The target is a bacterial DUF427 domain-containing protein, or one domain of it: MRATFNGQTLAESDATVVVEGNHYFPPESVDWELLEATDTHTTCPWKGVASYWSVADAGPEAKDVAWAYPDPKDAAKEITNHVAFWRGVVVEP

The starting antibody Fv, numbered sequentially along its heavy (H:) and light (L:) chains, is: VH: EVQLVESGGGLVKPGGSLKLSCAASGFTFDNYSDSWVRQTPEKRLEWVAMINDVLGLTYYPDSVKGRFTISRDNAKNTLYLQMSSLRSEDTAMYYCARTFANRGFAYWGQGTLVTVSA VL: DIQMTQSPASQSASLGESVTITCLASQTVTNQLAWYQQKPGKSPQLLIYADDNLFDGVPSRFSGSGSGTKFSFKISSLQAEDFVSYYCQQRNLHRFTFGGGTKLEIK

Predicted complex (target, then binder):
Amino acid sequence: MRATFNGQTLAESDATVVVEGNHYFPPESVDWELLEATDTHTTCPWKGVASYWSVADAGPEAKDVAWAYPDPKDAAKEITNHVAFWRGVVVEP
Amino acid sequence: EVQLVESGGGLVKPGGSLKLSCAASGFTFDNYSDSWVRQTPEKRLEWVAMINDVLGLTYYPDSVKGRFTISRDNAKNTLYLQMSSLRSEDTAMYYCARTFANRGFAYWGQGTLVTVSA
Amino acid sequence: DIQMTQSPASQSASLGESVTITCLASQTVTNQLAWYQQKPGKSPQLLIYADDNLFDGVPSRFSGSGSGTKFSFKISSLQAEDFVSYYCQQRNLHRFTFGGGTKLEIK
Repeated sequence: MRATFNGQTLAESDATVVVEGNHYFPPESVDWELLEATDTHTTCPWKGVASYWSVADAGPEAKDVAWAYPDPKDAAKEITNHVAFWRGVVVEP
Repeated sequence: EVQLVESGGGLVKPGGSLKLSCAASGFTFDNYSDSWVRQTPEKRLEWVAMINDVLGLTYYPDSVKGRFTISRDNAKNTLYLQMSSLRSEDTAMYYCARTFANRGFAYWGQGTLVTVSA
Repeated sequence: DIQMTQSPASQSASLGESVTITCLASQTVTNQLAWYQQKPGKSPQLLIYADDNLFDGVPSRFSGSGSGTKFSFKISSLQAEDFVSYYCQQRNLHRFTFGGGTKLEIK
């Protein structure tokens, strides 16, 4: 699996975990230096609190296009710090 | 105001070990990565190790994997490179460098020379 | 790893002229190509990042262009201090490779 934004590779892994139709990329497969943490947080009842990242210096279309659970609830421990992508990020094999 | 200063270089025999240090000061931003980049006598630049700020994840090229270990002591604001099983081709000027976002290696130290010779 | 082929290895030019240095990548590089200047006895210094963005404090006579596998670095109106070495560098995920360098010499 590969996650790209405007052709720029943000993550690549053969070991993504699929949860609710989203590919969660292992933290070591993510190019964290291209990402910028934001103040956006959401809460999932069974996964816990999600933190969000934008693609750095890439404008409003890149805002909050990545999320992860740094401290998930027990049922979601397998995706701790795994990153999922949406919106303008293309996720494909 | 921002500064990276390498130390610990010297002469070492093949098969030996050496630990390099890089003291960082004046930086105020988060979500960066620190790297070691070496320049050979032939003036070729080679990246040899990276550690990221977020999770402390480390990365190496195949040429040094298993022989070099990058680490960071956040309390001392110091980056390290532990080198072992040194070879003559490891002879180079070793720089520490810092990246963030899509900037590439934006900050460099002055370098420390490592010579591996019998 | 993505290999970077930089050309020429050396180039002569006169003050006030323009020069172009080329890097060819073995695979597509998107928004991840940088250019560095290195003066004798000094560490490399970032000039251009993300293919064509000037780093802070870098004179406008330096420029980067290109996309995909072919990238160019241009110095317009050469100054005396520009006759030093230049390197390209790509980043893909967590792996970095540099071109072989170009030494610019005054005629």

All structures and binding effects described here are computational predictions rather than measurements.

## Mutant 1

With H:asparagine 102 to glycine and L:asparagine 31 to lysine, the antibody is predicted to associate with the target more readily than the starting design does. Both asparagines only graze the target. In CDR-H3, H:Gly102 forms a backbone hydrogen bond with the target's Glu33 (target residues carry no prefix). In CDR-L1, L:Lys31 hydrogen-bonds to the Asn6 backbone, lies against Gln8 and bonds to it through its own backbone. Either mutation may be responsible, and both are carried forward.

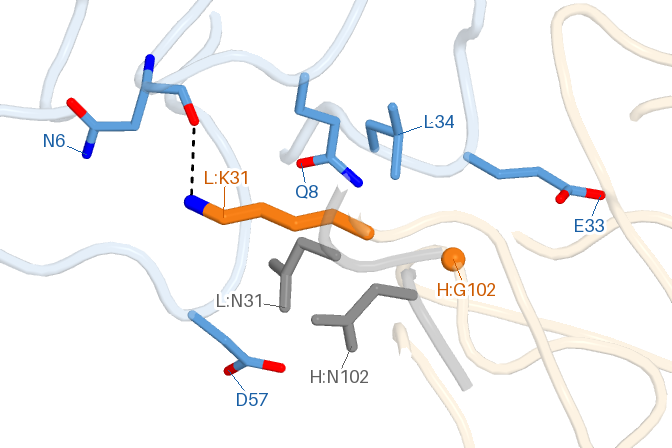
L:Asn31 to lysine and H:Asn102 to glycine near Asn6, Gln8, Glu33, Leu34 and Asp57, with old side chains gray, new ones orange and target residues blue. Here and below, any dashes link polar atoms that lie close in one sampled model; the text follows the consensus of the predictions, so the two can differ.

## Mutant 2

Following H:tyrosine 59 to leucine and L:leucine 93 to phenylalanine, predicted affinity is far lower than for the best design so far. Leucine lacks the hydroxyl that H:Tyr59, in CDR-H2, offers the Glu28 backbone. Phenylalanine may be too bulky where L:Leu93, in CDR-L3, rests on strand residues Thr9 and Ala11. No reliable pose emerges to test either idea.

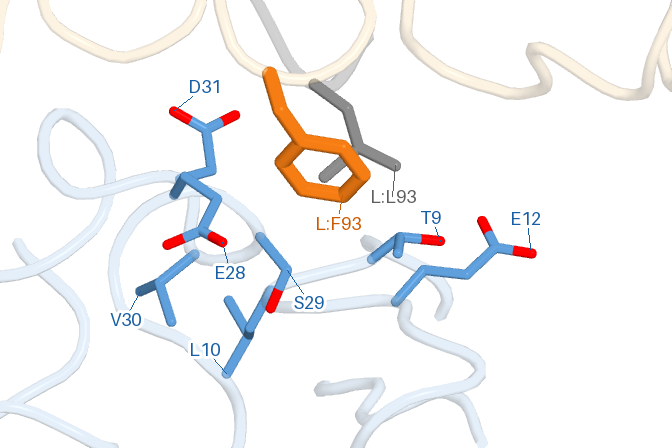
L:Leu93 to phenylalanine, with Thr9, Leu10, Glu12 and Glu28 to Asp31.

## Mutant 3

In the computational screen, L:glutamine 32 to asparagine with L:arginine 91 to asparagine is predicted to weaken binding greatly. L:Arg91, in CDR-L3, forms salt bridges with Asp31 and Glu33, whereas neutral asparagine manages only a hydrogen bond to Asp31. Position L:32 makes marginal contact before and after, so the lost charge is the likelier cause.

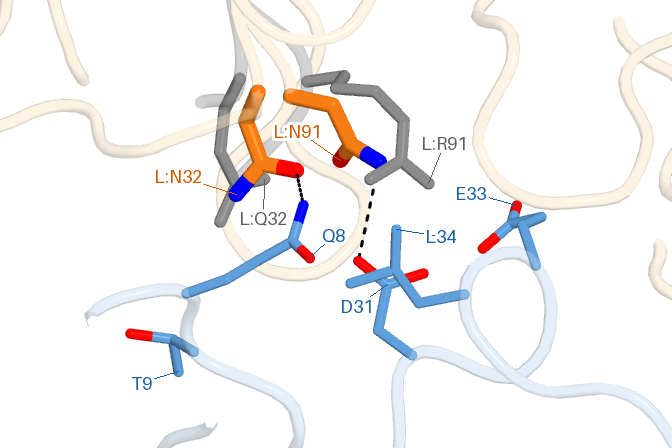
L:Arg91 and L:Gln32 to asparagine, with Gln8, Thr9, Asp31, Glu33 and Leu34.

## Mutant 4

This mutant carries H:asparagine 31 to aspartate and L:threonine 30 to serine, and its predicted binding is diminished. H:Asn31, in CDR-H1, hydrogen-bonds to the Leu35 backbone. Aspartate loses that bond, plausibly because its side chain cannot donate one, and brings negative charge near Glu36. Position L:30 contributes little contact with either side chain.

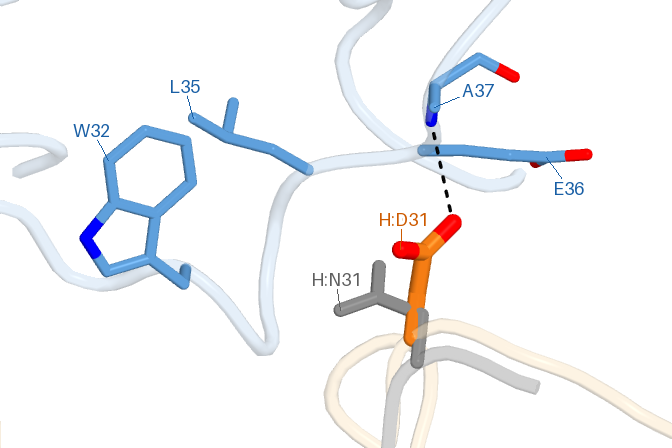
H:Asn31 to aspartate, with Trp32, Leu35, Glu36 and Ala37.

## Mutant 5

The variant with H:leucine 55 to valine and H:tyrosine 59 to tryptophan is predicted to associate less readily than the best design so far. H:Val55, in CDR-H2, retains the packing against Trp32 and Asn81, but H:Trp59 loses the hydrogen bond to the Glu28 backbone. New contact between H:Asn52 and Trp32 apparently does not compensate.

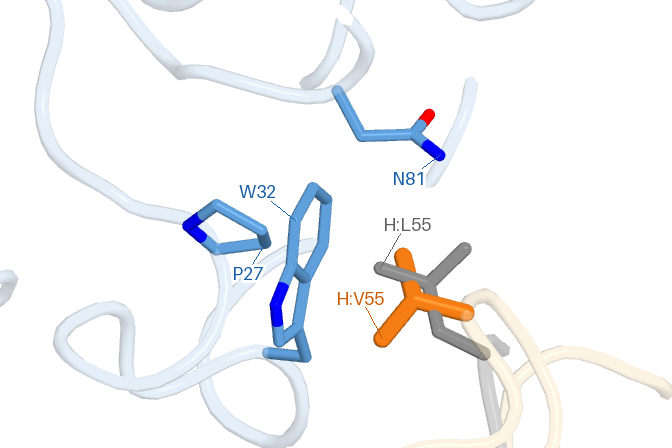
H:Leu55 to valine, with Pro27, Trp32 and Asn81.

## Mutant 6

Predicted affinity following H:threonine 99 to asparagine is essentially unchanged. This CDR-H3 threonine scarcely reaches Glu33, on a target helix, while asparagine lies against it and forms a hydrogen bond. H:Ala101, however, loses its backbone bond to Glu33, so gain and loss may cancel. Threonine is retained.

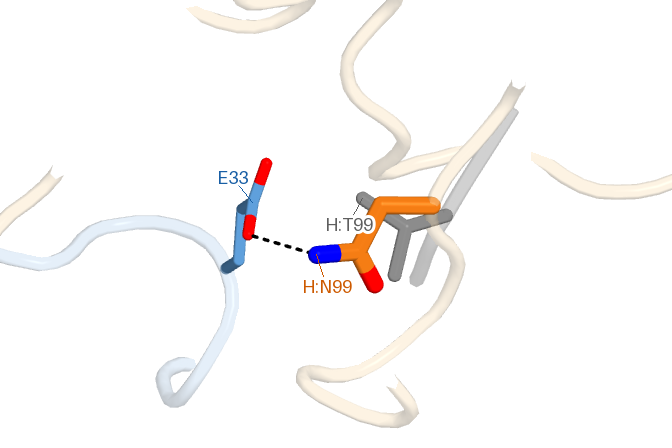
H:Thr99 to asparagine, with Glu33.

## Mutant 7

In the screen, H:threonine 99 to serine is predicted to strengthen binding. Serine also hydrogen-bonds to Glu33. H:Ala101 trades its bond to the Glu33 backbone for one to the side chain, which the H:Gly102 backbone now binds too. Although packing shifts elsewhere and H:Leu55 leaves Trp32, the smaller residue seems to let the carboxylate settle among the loop's donors. This becomes the best design so far.

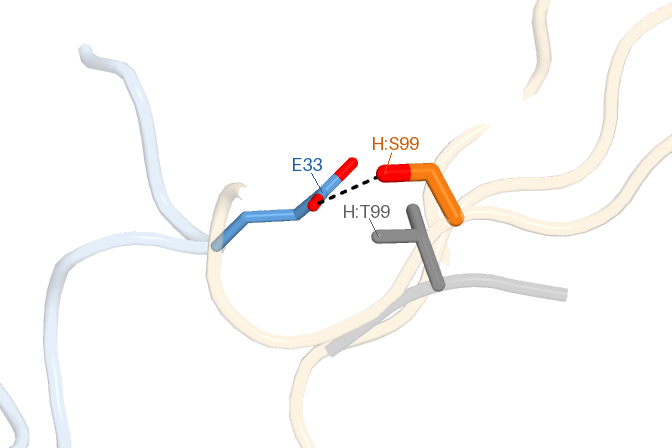
H:Thr99 to serine, with Glu33.

## Mutant 8

With L:lysine 31 to glutamine, predicted binding is diminished. Glutamine only brushes Asn6 and Gln8, losing the packing and backbone hydrogen bond that lysine makes with Gln8, and H:Ala101 releases Glu33. A long, positive side chain appears to suit this edge of an acidic target.

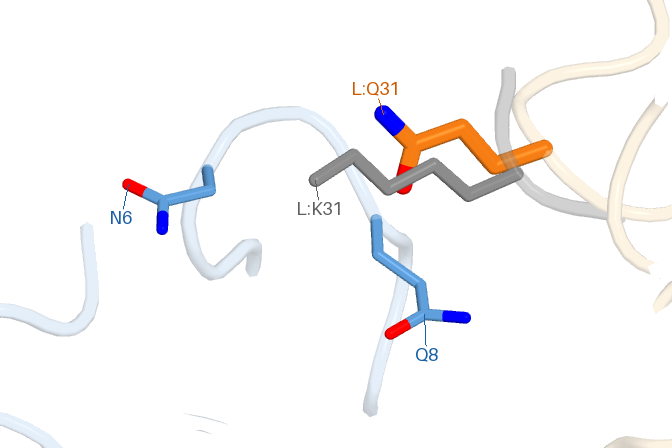
L:Lys31 to glutamine, with Asn6 and Gln8.

## Mutant 9

The H:valine 54 to glycine variant is predicted to associate about as readily as the best design so far. Valine's contact with Trp32 disappears, but neighbouring H:Leu55 moves against that residue and H:Asn31 bonds to its backbone, perhaps making up the loss. The mutation is not kept.

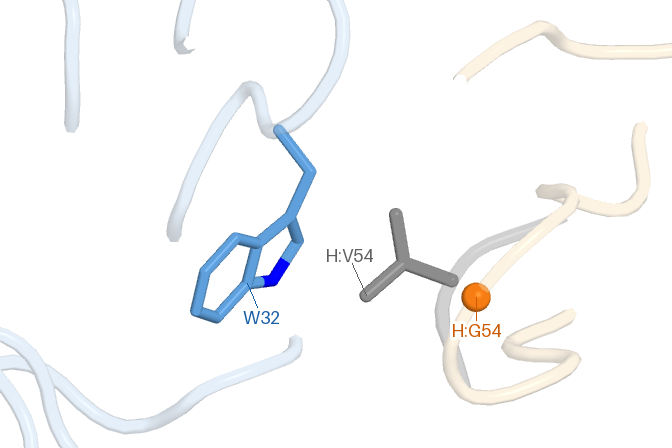
H:Val54 to glycine, with Trp32.

## Mutant 10

Following L:arginine 91 to aspartate, predicted affinity is far lower. The salt bridges to Asp31 and Glu33 give way to a close approach of like charges, and the H:Ala101 and H:Gly102 backbones lose their hold on the Glu33 side chain. Repulsion at this acidic patch probably unsettles the surrounding network.

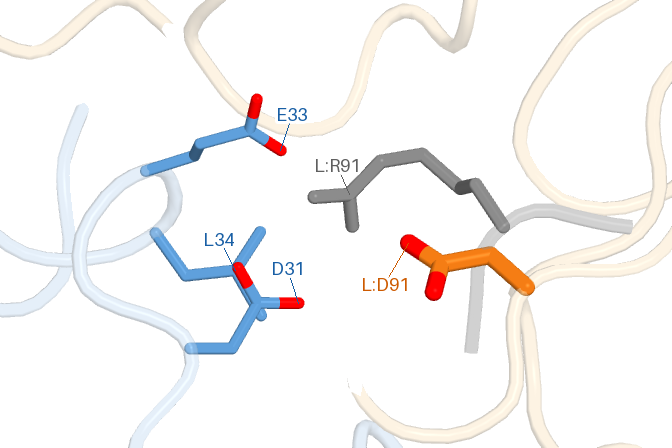
L:Arg91 to aspartate, with Asp31, Glu33 and Leu34.

## Mutant 11

In the screen, H:serine 33 to lysine with H:tyrosine 59 to phenylalanine is predicted to weaken binding. H:Lys33, in CDR-H1, forms no salt bridge with Glu33. It gives up serine's hydrogen bond there and reaches the backbones of Trp32 and Leu35, while H:Asn31 and H:Val54 shift toward Ala37. H:Phe59 still leans on Glu28 but cannot hydrogen-bond to it. Either loss could matter.

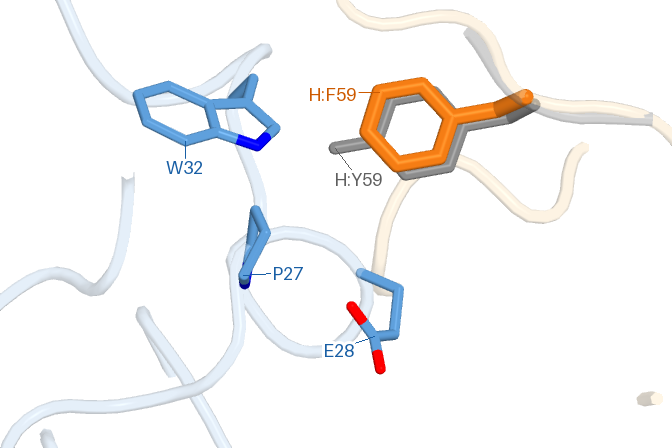
H:Tyr59 to phenylalanine, with Pro27, Glu28 and Trp32, the old binder superimposed on the new pose.

## Mutant 12

This mutant combines H:leucine 57 to lysine with H:glycine 102 to isoleucine, and predicted binding is greatly diminished. Beforehand, H:Leu57 in CDR-H2 covers Pro27 and Glu28, and the H:Gly102 backbone binds Glu33. Lysine may cover proline poorly, and isoleucine may crowd the loop, but the modelled complex is too uncertain to say.

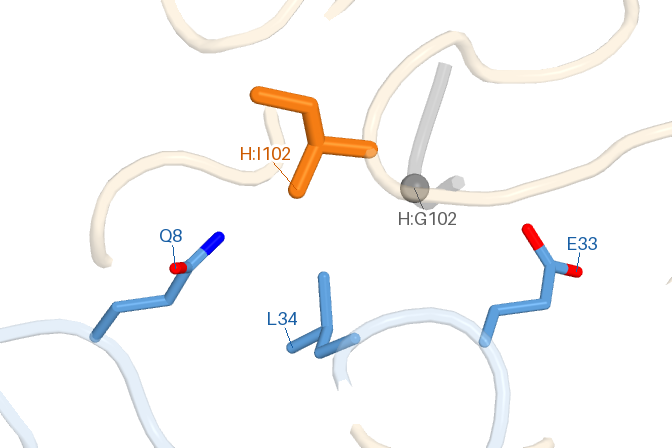
H:Gly102 to isoleucine, with Gln8, Glu33 and Leu34, the variant superimposed on the earlier pose.

## Mutant 13

The L:lysine 31 to arginine variant is predicted to associate about as readily as the best design so far. Arginine reproduces both the packing and the backbone hydrogen bond at Gln8, consistent with a preference for length and positive charge. Lysine stays.

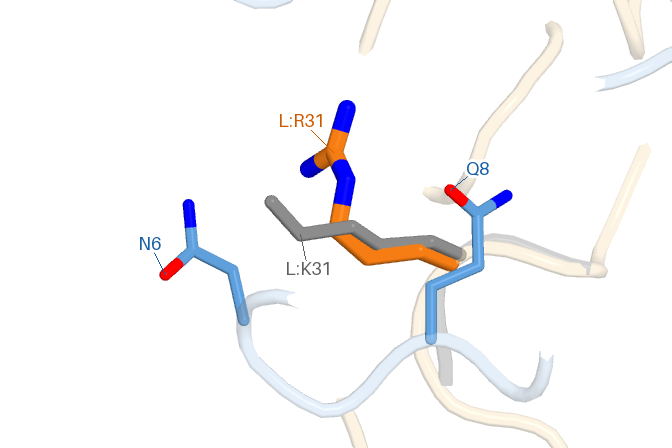
L:Lys31 to arginine, with Asn6 and Gln8.

## Mutant 14

Following H:valine 54 to asparagine and L:histidine 94 to proline, predicted affinity is far lower. H:Asn54 still contacts Trp32. Proline, which has no hydrogen-bond donor, loses the link that L:His94 in CDR-L3 makes to the backbone of loop residue Val30. The bonds from L:Arg91 to Asp31 and L:Gln32 to Thr9 also break, suggesting that proline disturbs the light-chain contacts more widely.

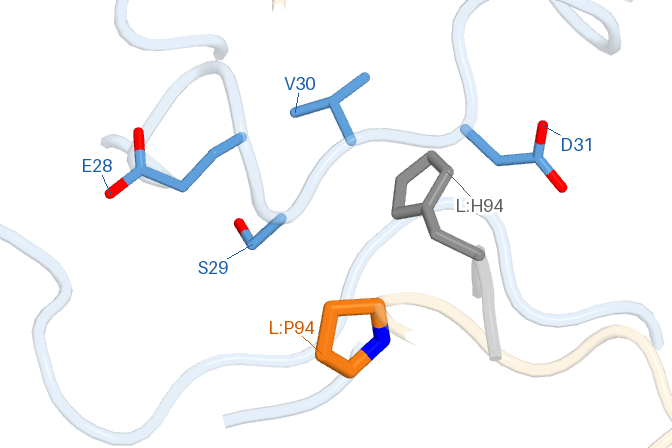
L:His94 to proline, with Glu28, Ser29, Val30 and Asp31.

## Mutant 15

In the screen, L:glutamine 32 to asparagine with L:histidine 94 to asparagine is predicted to strengthen binding. L:Asn94 preserves the bond to the Val30 backbone, while L:Asn32, in CDR-L1, bonds to Gln8 instead of the Thr9 backbone. L:Arg91 gives up its salt bridge with Glu33, keeps that with Asp31 and settles against Leu34. These exchanges do not clearly explain the gain or assign it to either mutation. Both are carried forward.

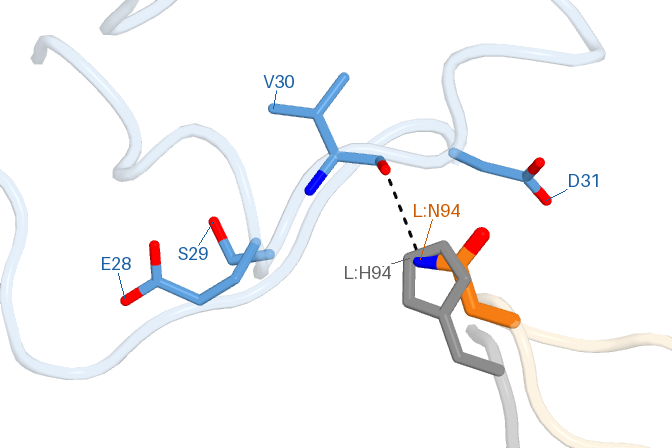
L:His94 to asparagine, with Glu28, Ser29, Val30 and Asp31.

## Mutant 16

With H:tyrosine 32 to serine and H:phenylalanine 100 to valine, predicted binding is preserved. Position H:32 hardly meets Glu33 in either form. The backbone bond from H:100 to Glu33 is lost, but the H:Ser33 backbone supplies one and L:Arg91 regains its salt bridge there. Neither aromatic ring seems essential, though the mutations are not adopted.

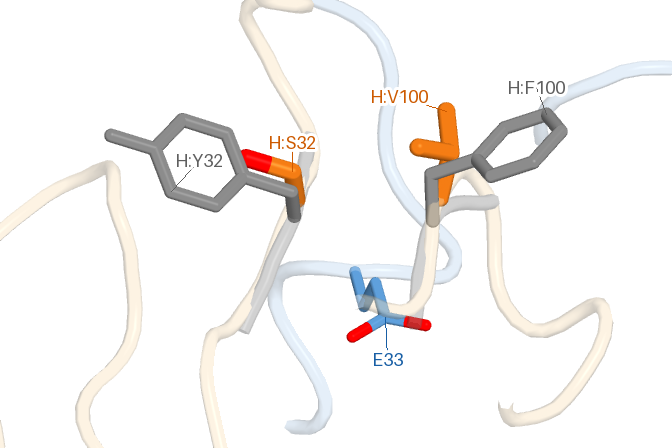
H:Phe100 to valine and H:Tyr32 to serine, with Glu33.

## Mutant 17

The variant with H:valine 54 to asparagine and H:glycine 102 to leucine is predicted to associate far less readily than the best design so far. H:Asn54 drifts from Trp32, and H:Leu102 presses on Leu34 instead of bonding to Glu33. H:Arg103 loses its salt bridge with Asp57, and L:Lys31 leaves Gln8. Bulk at H:102 probably displaces the interface, although H:Asn54 may contribute.

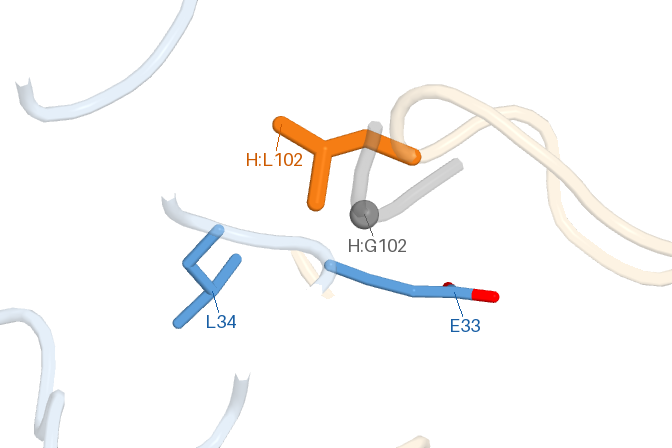
H:Gly102 to leucine, with Glu33 and Leu34.

## Mutant 18

Predicted affinity following L:arginine 91 to glycine is far lower. The salt bridge with Asp31 and the packing on Leu34 vanish, as does the bond from L:Asn32 to Gln8, although L:Thr30 gains hydrogen bonds to Thr9. Since glycine adds no repulsion, the arginine itself appears to be needed.

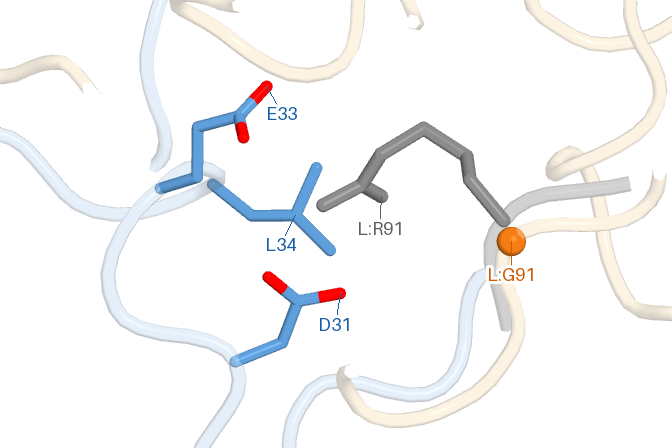
L:Arg91 to glycine, with Asp31, Glu33 and Leu34.

## What the target wants

The best design overall is mutant 15, which carries H:Ser99, H:Gly102, L:Lys31, L:Asn32 and L:Asn94. It has a confidently modelled interface and is predicted to bind far better than the starting design.

Its sequence is: VH: EVQLVESGGGLVKPGGSLKLSCAASGFTFDNYSDSWVRQTPEKRLEWVAMINDVLGLTYYPDSVKGRFTISRDNAKNTLYLQMSSLRSEDTAMYYCARSFAGRGFAYWGQGTLVTVSA VL: DIQMTQSPASQSASLGESVTITCLASQTVTKNLAWYQQKPGKSPQLLIYADDNLFDGVPSRFSGSGSGTKFSFKISSLQAEDFVSYYCQQRNLNRFTFGGGTKLEIK

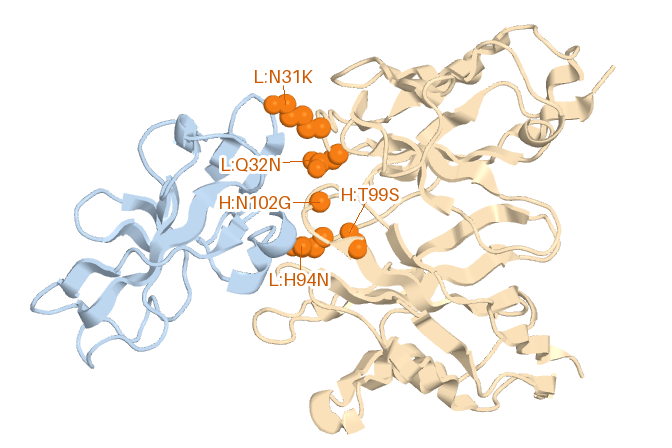
The final complex, with the target pale blue, the binder pale orange and side chains that differ from the start as orange spheres.

The predictions favor a binder organized around the target's acidic Asp31 and Glu33. Arginine at L:91 pairs with Asp31, while serines at H:33 and H:99 and the CDR-H3 backbone surround Glu33, with glycine at H:102 apparently leaving room. Nearby, H:Arg103 pairs with Asp57, and lysine or arginine at L:31 lies along Gln8.

Around this centre, the predictions favor side chains that can hydrogen-bond to the target's backbone: tyrosine at H:59, asparagine at H:31, and asparagine or histidine at L:94. Leucines at H:55, H:57 and L:93 provide packing, though none is varied alone, while H:32, H:54 and H:100 tolerate the smaller residues tried. The clearest changes to avoid are removing or reversing the charge at L:91 and putting glutamine at L:31. Paired mutations also argue, less directly, against bulk at H:102, proline at L:94, aspartate at H:31 and loss of the H:59 hydroxyl.